Client: My target is the mitochondrial Cx9C motif-containing protein 4 from Exobasidiomycetes.

Target sequence: MPSDNLDGDSPCHPHACAIQSCMQKTWDQDKCQALIDDLHRCCARFYIKKPGAATESCPLESVVRKRLKGMNEDGLLKDMEKNAK

Starting binder: RLRREELREAYTELFRLIQEAIQNNGLDDDDDEAEDTLADFAVIFRVNFSEIDSESDKENKAKLLRQRKDKFEKYVDNPDLIEAIDRVIRLLEE

Consultant: All the structures and outcomes here are computed predictions, not measurements.

Client: The first round makes Q23Y in the binder's first helix and E35I in its second. What happens?

Consultant: Predicted affinity increases greatly, and this becomes the running best. Gln23 only grazes the target's Leu60 and Ser62, whereas Tyr23 rests against that leucine. Ile35 lies against target Lys66, as Glu35 does. An aromatic ring plausibly suits the leucine, and isoleucine the lysine's hydrocarbon stem, but their contributions cannot be separated.

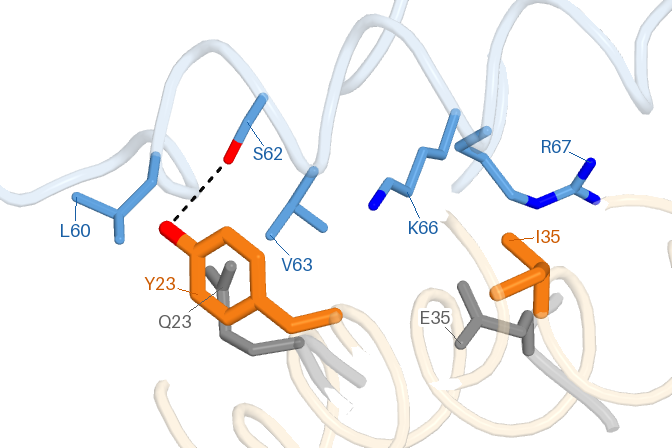
Q23Y and E35I near target Leu60 and Lys66, with old side chains gray, new ones orange and target residues blue. These views use one predicted model apiece and draw its polar contacts as dashes; only those that persist from model to model count as bonds in the text.

Client: What about D57V in a loop, with N60M in the third helix?

Consultant: The pair is predicted to be strongly deleterious and is dropped. Asp57 leans on the target's Trp27, while Val57 meets its Gln24 instead. Met60 keeps target Trp27 and adds Met23, but the binder's Lys61 and Asn48 lose those respective partners. Disturbed packing around the tryptophan may outweigh the added nonpolar surface.

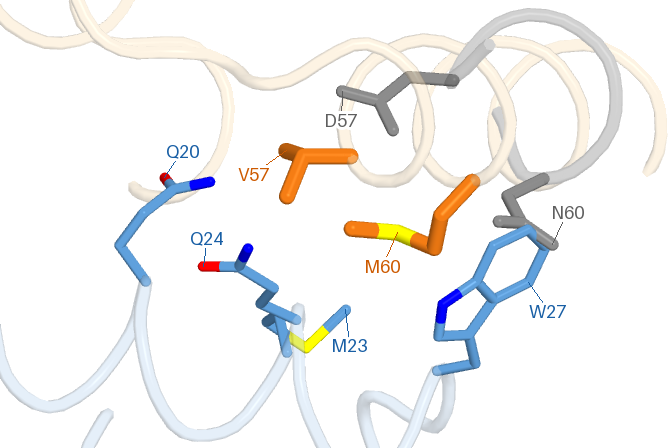
N60M and D57V beside target Met23, Gln24 and Trp27.

Client: Next come R46H and E51L, both in the second helix.

Consultant: They are predicted to strengthen binding, and both join the running best. His46 preserves the arginine's hydrogen bond to the backbone of target Glu56. Glu51 has no steady partner, whereas Leu51 settles against the target's Glu56 and Ser57. Binder Gln19 also gains contact with target Pro59 and Leu60. Replacing an acid near another acid may help, though neither mutation is tested alone.

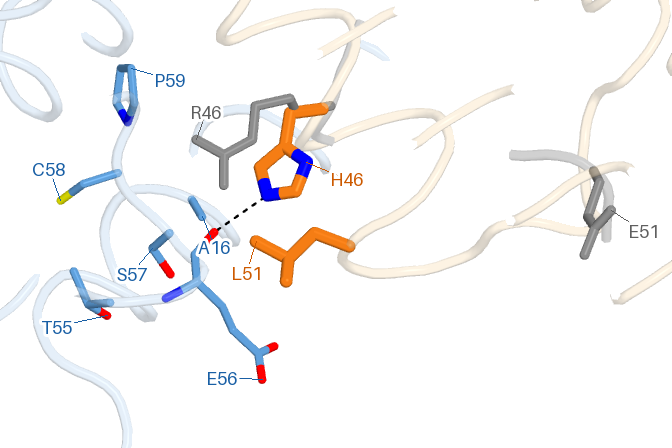
R46H and E51L near target Glu56 and Ser57.

Client: How do I44W in the second helix and L64H in the third fare?

Consultant: Predicted affinity decreases sharply, so neither stays. Ile44 fits among the target's Met23, Gln29 and Ile36, and Leu64 touches its Trp27. The mutant cannot be placed reliably, leaving its contacts unknown. Tryptophan may be too bulky for the isoleucine's space, but the more polar histidine could also contribute.

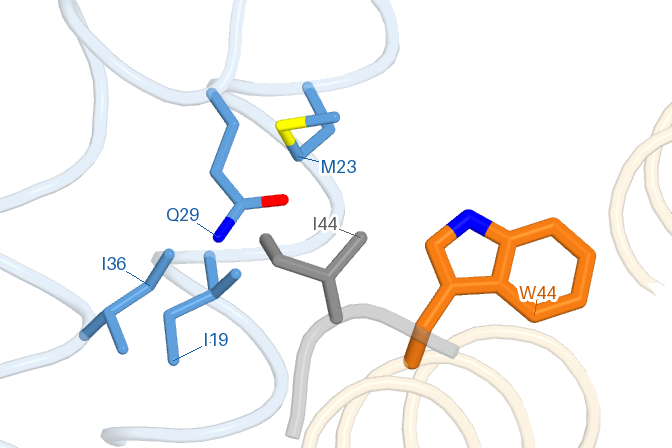
I44W among target Met23, Gln29 and Ile36.

Client: And D40V in the second helix, with I52V in the following loop?

Consultant: The predicted effect is strongly negative, and the running best stands. Asp40 forms a hydrogen bond with target Gln33 and a salt bridge with target Arg67, while Ile52 rests on the target's Gln20. No dependable bound arrangement emerges for the mutant. A valine side chain can make neither of the aspartate's polar interactions, which is one possible cause.

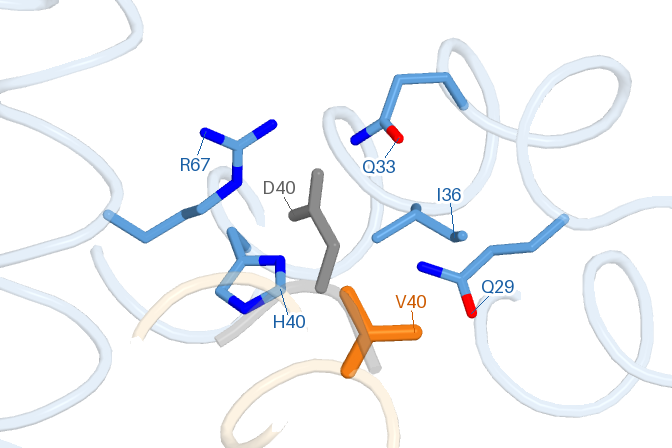
D40V near target Gln33, Ile36 and Arg67.

Client: What do I35M and N48V do along the second helix?

Consultant: Together they are predicted to be neutral, and are not adopted. Met35 keeps the contact with target Lys66. Val48 retains the asparagine's contact with target Met23 and adds Trp27, while other contacts come and go. Both positions appear to tolerate these nonpolar replacements, unless opposite effects cancel.

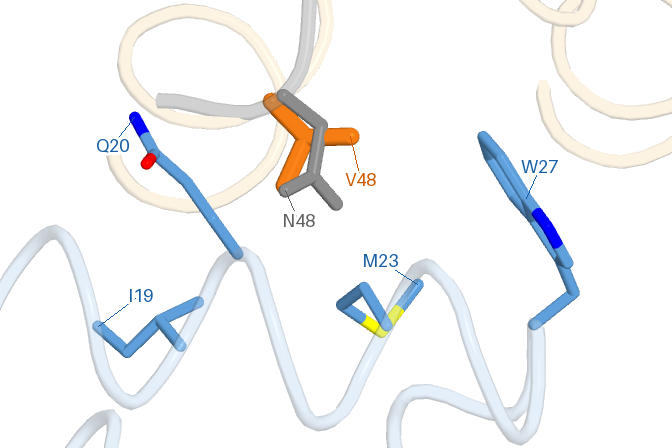
N48V beside target Met23 and Trp27.

Client: This round pairs F15N in the first helix with D40E.

Consultant: It is predicted to weaken binding greatly and is discarded. Phe15 only brushes target Pro59, whereas Asp40 engages the target's Gln33, Ile36 and Arg67. The new contacts are too uncertain to describe. Glutamate keeps the charge, but its extra length may spoil the geometry, especially with the target's acidic Asp37 nearby. Losing the phenylalanine could also unsettle the binder's fold.

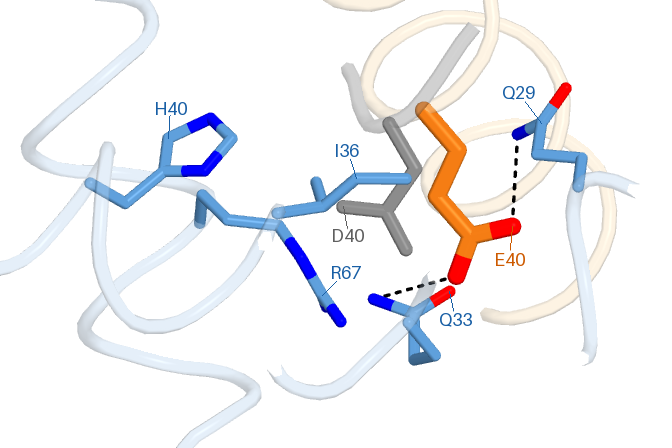
D40E near target Gln33, Ile36 and Arg67.

Client: Suppose we make I22V in the first helix and V43G in the second?

Consultant: Predicted affinity decreases steeply, so both are left behind. Ile22 lies against the target's Val63 and Lys66, and Val43 against its Leu39, His40 and Pro59. There is no trustworthy model of the mutant complex. Both mutations remove nonpolar bulk, and glycine tends to destabilize helices, so lost packing is a reasonable guess.

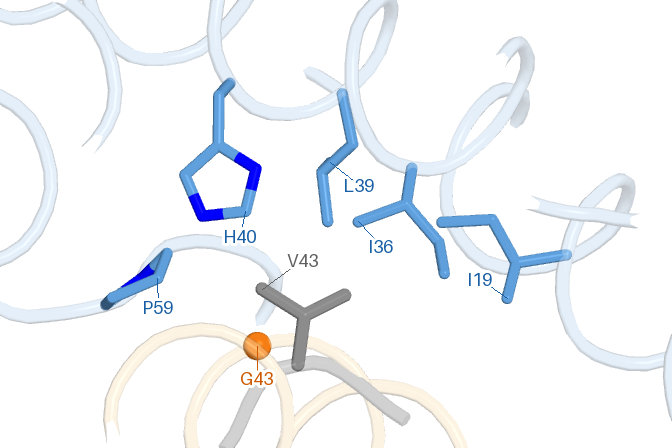
V43G facing target Leu39, His40 and Pro59.

Client: What about V43F, together with I35H?

Consultant: This is predicted to be highly deleterious too, and is not kept. Again the binder finds no reliable placement. Phenylalanine may overfill the valine's site by target Leu39, His40 and Pro59, which, alongside the glycine result, suggests a narrow size preference. However, histidine could also suit target Lys66 less well than isoleucine does.

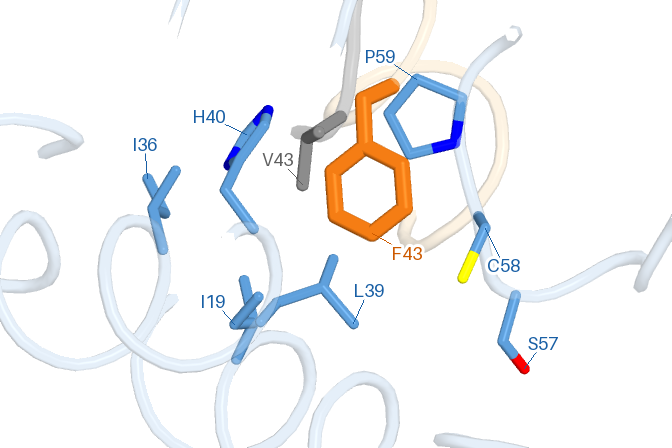
V43F facing target Leu39, His40 and Pro59.

Client: Next are D32K in the second helix and L64W in the third.

Consultant: The predicted effect is positive, making this the running best. Asp32 has no steady contact by now, and Lys32 only skims target Lys69. Trp64, like the leucine, sits against target Trp27, perhaps offering it a broader surface. Binder Asp40 loses its packing against target Arg67 but keeps the salt bridge. The contacts do not settle which mutation helps.

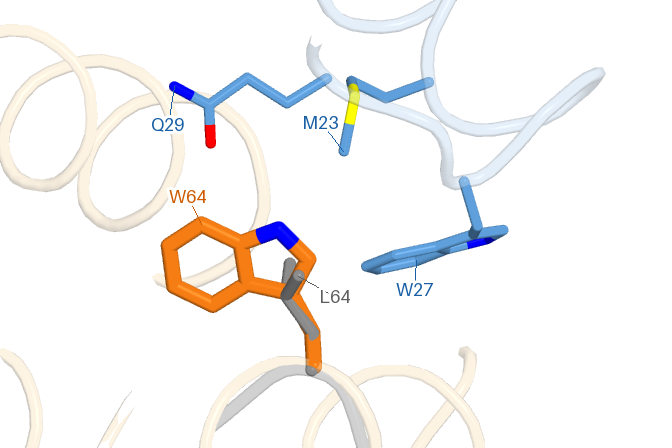
L64W near target Met23, Trp27 and Gln29.

Client: How does the second helix take D36W and L51R?

Consultant: Binding is predicted to weaken greatly, so the running best is unchanged. Trp36 spreads over the target's Arg67, Gly70 and Met71 and hydrogen-bonds to that arginine's backbone, but gives up the aspartate's salt bridge to it. Arg51 hardly reaches target Glu56, where Leu51 packs. The wider contact apparently fails to repay these losses.

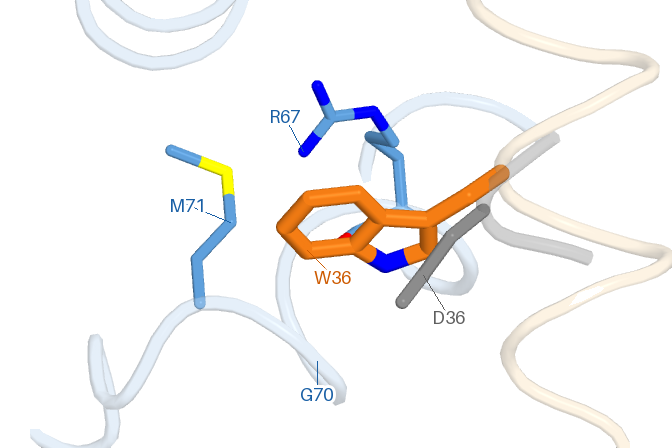
D36W beside target Arg67, Gly70 and Met71.

Client: And Q19R in the first helix, with G26A in the loop after it?

Consultant: The predicted effect is very negative, and neither is retained. Gln19 nestles against the target's Pro59, Leu60 and Val63 and hydrogen-bonds to the leucine's backbone; Arg19 merely grazes that leucine. Ala26 gains contact with target Lys66, but the lysine loses its hydrogen bond to binder Ile22 and its salt bridge to binder Asp29. Either disruption could matter.

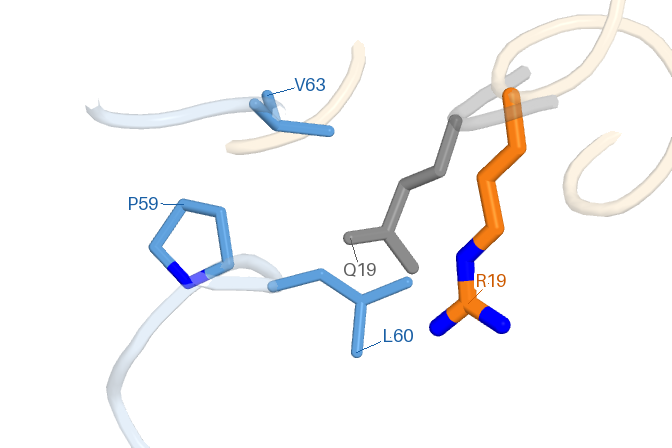
Q19R near target Pro59, Leu60 and Val63.

Client: What follows from D36A and S50P, both in the second helix?

Consultant: Predicted affinity decreases substantially, and the pair is set aside. Ala36 still touches target Arg67 but cannot form a salt bridge. Ser50 has no steady partner, and Pro50 scarcely meets target Gln20. Proline may distort the helix, which would explain why the binder's Asn48, Leu51 and Ile52 all lose their previous contacts.

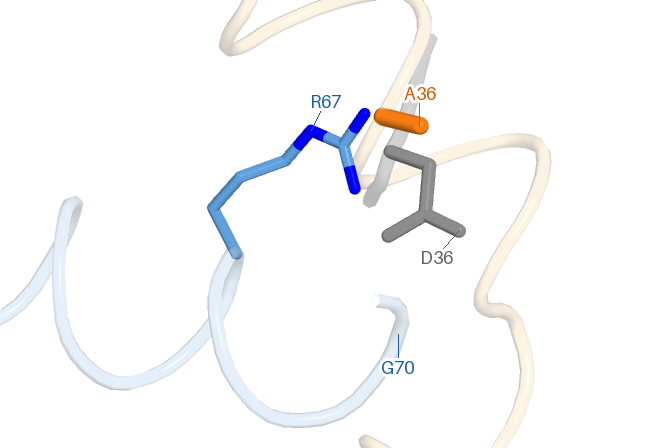
D36A beside target Arg67 and Gly70.

Client: Now consider F15G with L51D.

Consultant: These are predicted to be strongly deleterious and go no further. In the running best, Phe15 rests on target Pro59 and Leu51 on target Glu56; neither replacement holds a steady contact. The binder's Ile22 and Val43 lose some packing too. Glycine removes the ring, and aspartate may be repelled by the target's glutamate, consistent with the earlier Glu51 finding no partner.

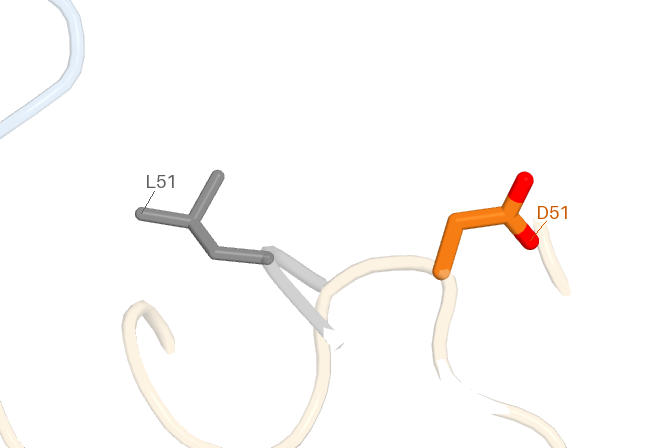
L51D, with the old binder laid onto the new pose and no target residue close enough to draw.

Client: What about D29S, in the loop between the first two helices, plus I44T?

Consultant: Predicted affinity is essentially unchanged, so the running best keeps Asp29 and Ile44. Ser29 loses the salt bridge to target Lys66. Thr44 holds the target's Met23 and Gln29 but not its Ile36, while binder Trp64 picks up that methionine. Threonine's compact, branched shape may explain why it seems tolerated where tryptophan may not fit.

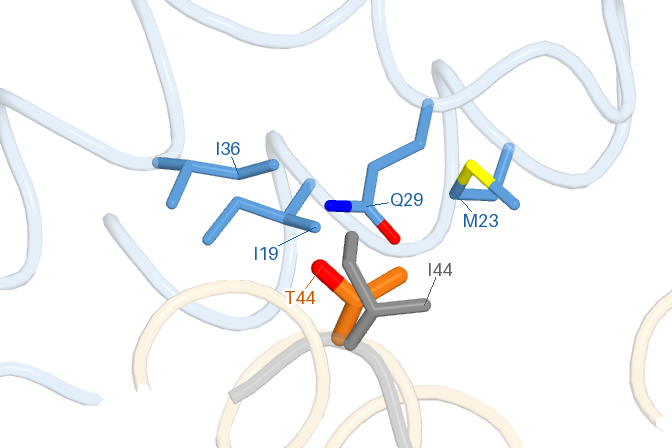
I44T among target Met23, Gln29 and Ile36.

Client: How do D36V and A39L, a helical turn apart, come out?

Consultant: They are predicted to weaken binding markedly and are rejected. Val36 loses the salt bridge and most contact with target Arg67. Leu39 touches that arginine, as alanine does, and reaches target Lys66, but the binder's Ile22 and Ile35 stop packing on the lysine. Crowding by leucine may compound the missing charge.

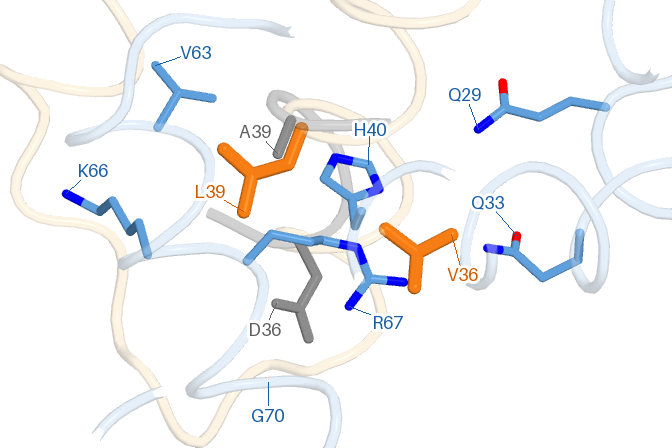
A39L and D36V near target Gln33, Lys66 and Arg67.

Client: And D36E, with R68L in the third helix?

Consultant: There is a large decrease in predicted affinity, so neither carries forward. Glu36 lies against target Arg67 yet makes no salt bridge, despite its charge. Arg68 only brushes target Gln29, and Leu68 has no steady contact. Every replacement of Asp36 loses the bridge, suggesting that both length and charge matter, although each comes with a second mutation.

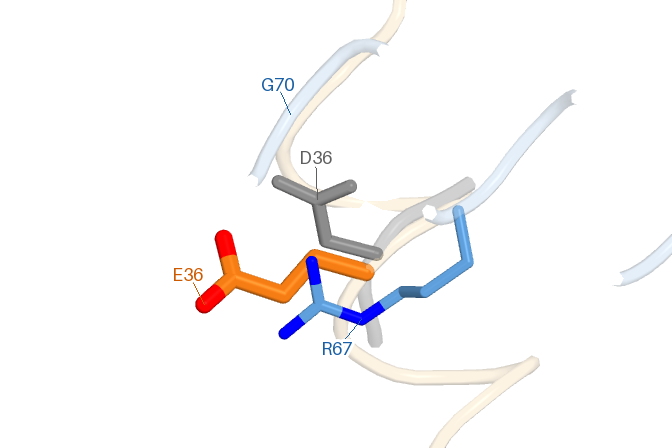
D36E beside target Arg67 and Gly70.

Client: What happens with the loop mutations D29S and I52M?

Consultant: The predicted effect is negative, and the running best holds. Ser29 again forfeits the salt bridge to target Lys66. Met52 keeps the isoleucine's contact with target Gln20 and adds Gln24. Since D29S also appears in a neutral round, suspicion falls on the methionine or the combination, but the contacts offer no clear explanation.

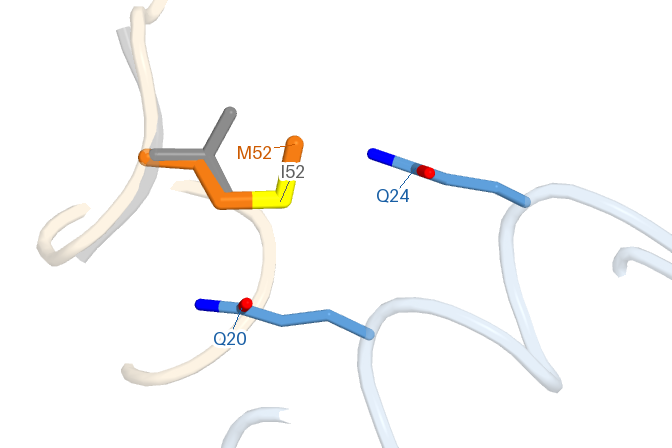
I52M near target Gln20 and Gln24.

Client: Which design is best overall?

Consultant: The one carrying Q23Y, D32K, E35I, R46H, E51L and L64W. Its predicted binding is far stronger than the starting binder's, and its interface is modelled with confidence.

Final binder: RLRREELREAYTELFRLIQEAIYNNGLDDDDKEAIDTLADFAVIFHVNFSLIDSESDKENKAKWLRQRKDKFEKYVDNPDLIEAIDRVIRLLEE

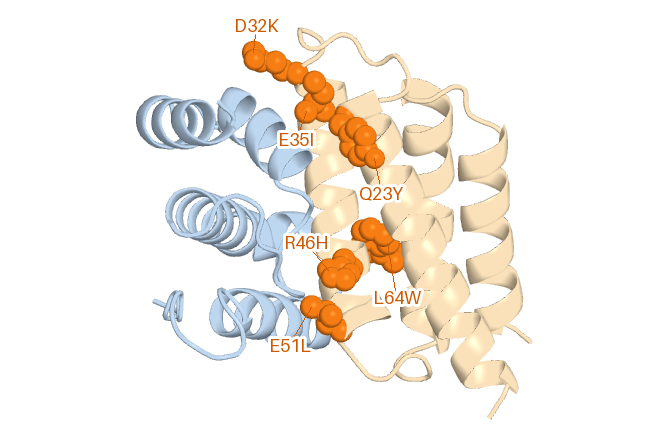
The whole final complex, with the target pale blue, the binder pale orange and side chains that differ from the start as orange spheres.

Client: So what does this target want from a binder?

Consultant: The predictions favor a second helix that combines short acids with closely fitted nonpolar groups. Asp36 and Asp40 both pair with target Arg67. Val43 fits against the target's Leu39, His40 and Pro59, Ile44 against its Met23, Gln29 and Ile36, and Val47, which is never varied, against its Ala16, Ile19 and Gln20.

Around that center, they favor hydrogen bonds from Gln19 and His46 to the target's backbone at Leu60 and Glu56. They also favor aromatic rings at binder positions 15, 23 and 64, facing target Pro59, Leu60 and Trp27 respectively. Nonpolar side chains suit positions 22 and 35, beside target Lys66, and position 51, beside target Glu56.

They argue against replacing Asp36 or Asp40, even with glutamate, and against glycine or phenylalanine at binder position 43, tryptophan at 44, arginine at 19, a charge at 51, or new glycines and prolines in helices. Because the mutations all come in pairs, each of these preferences remains an inference.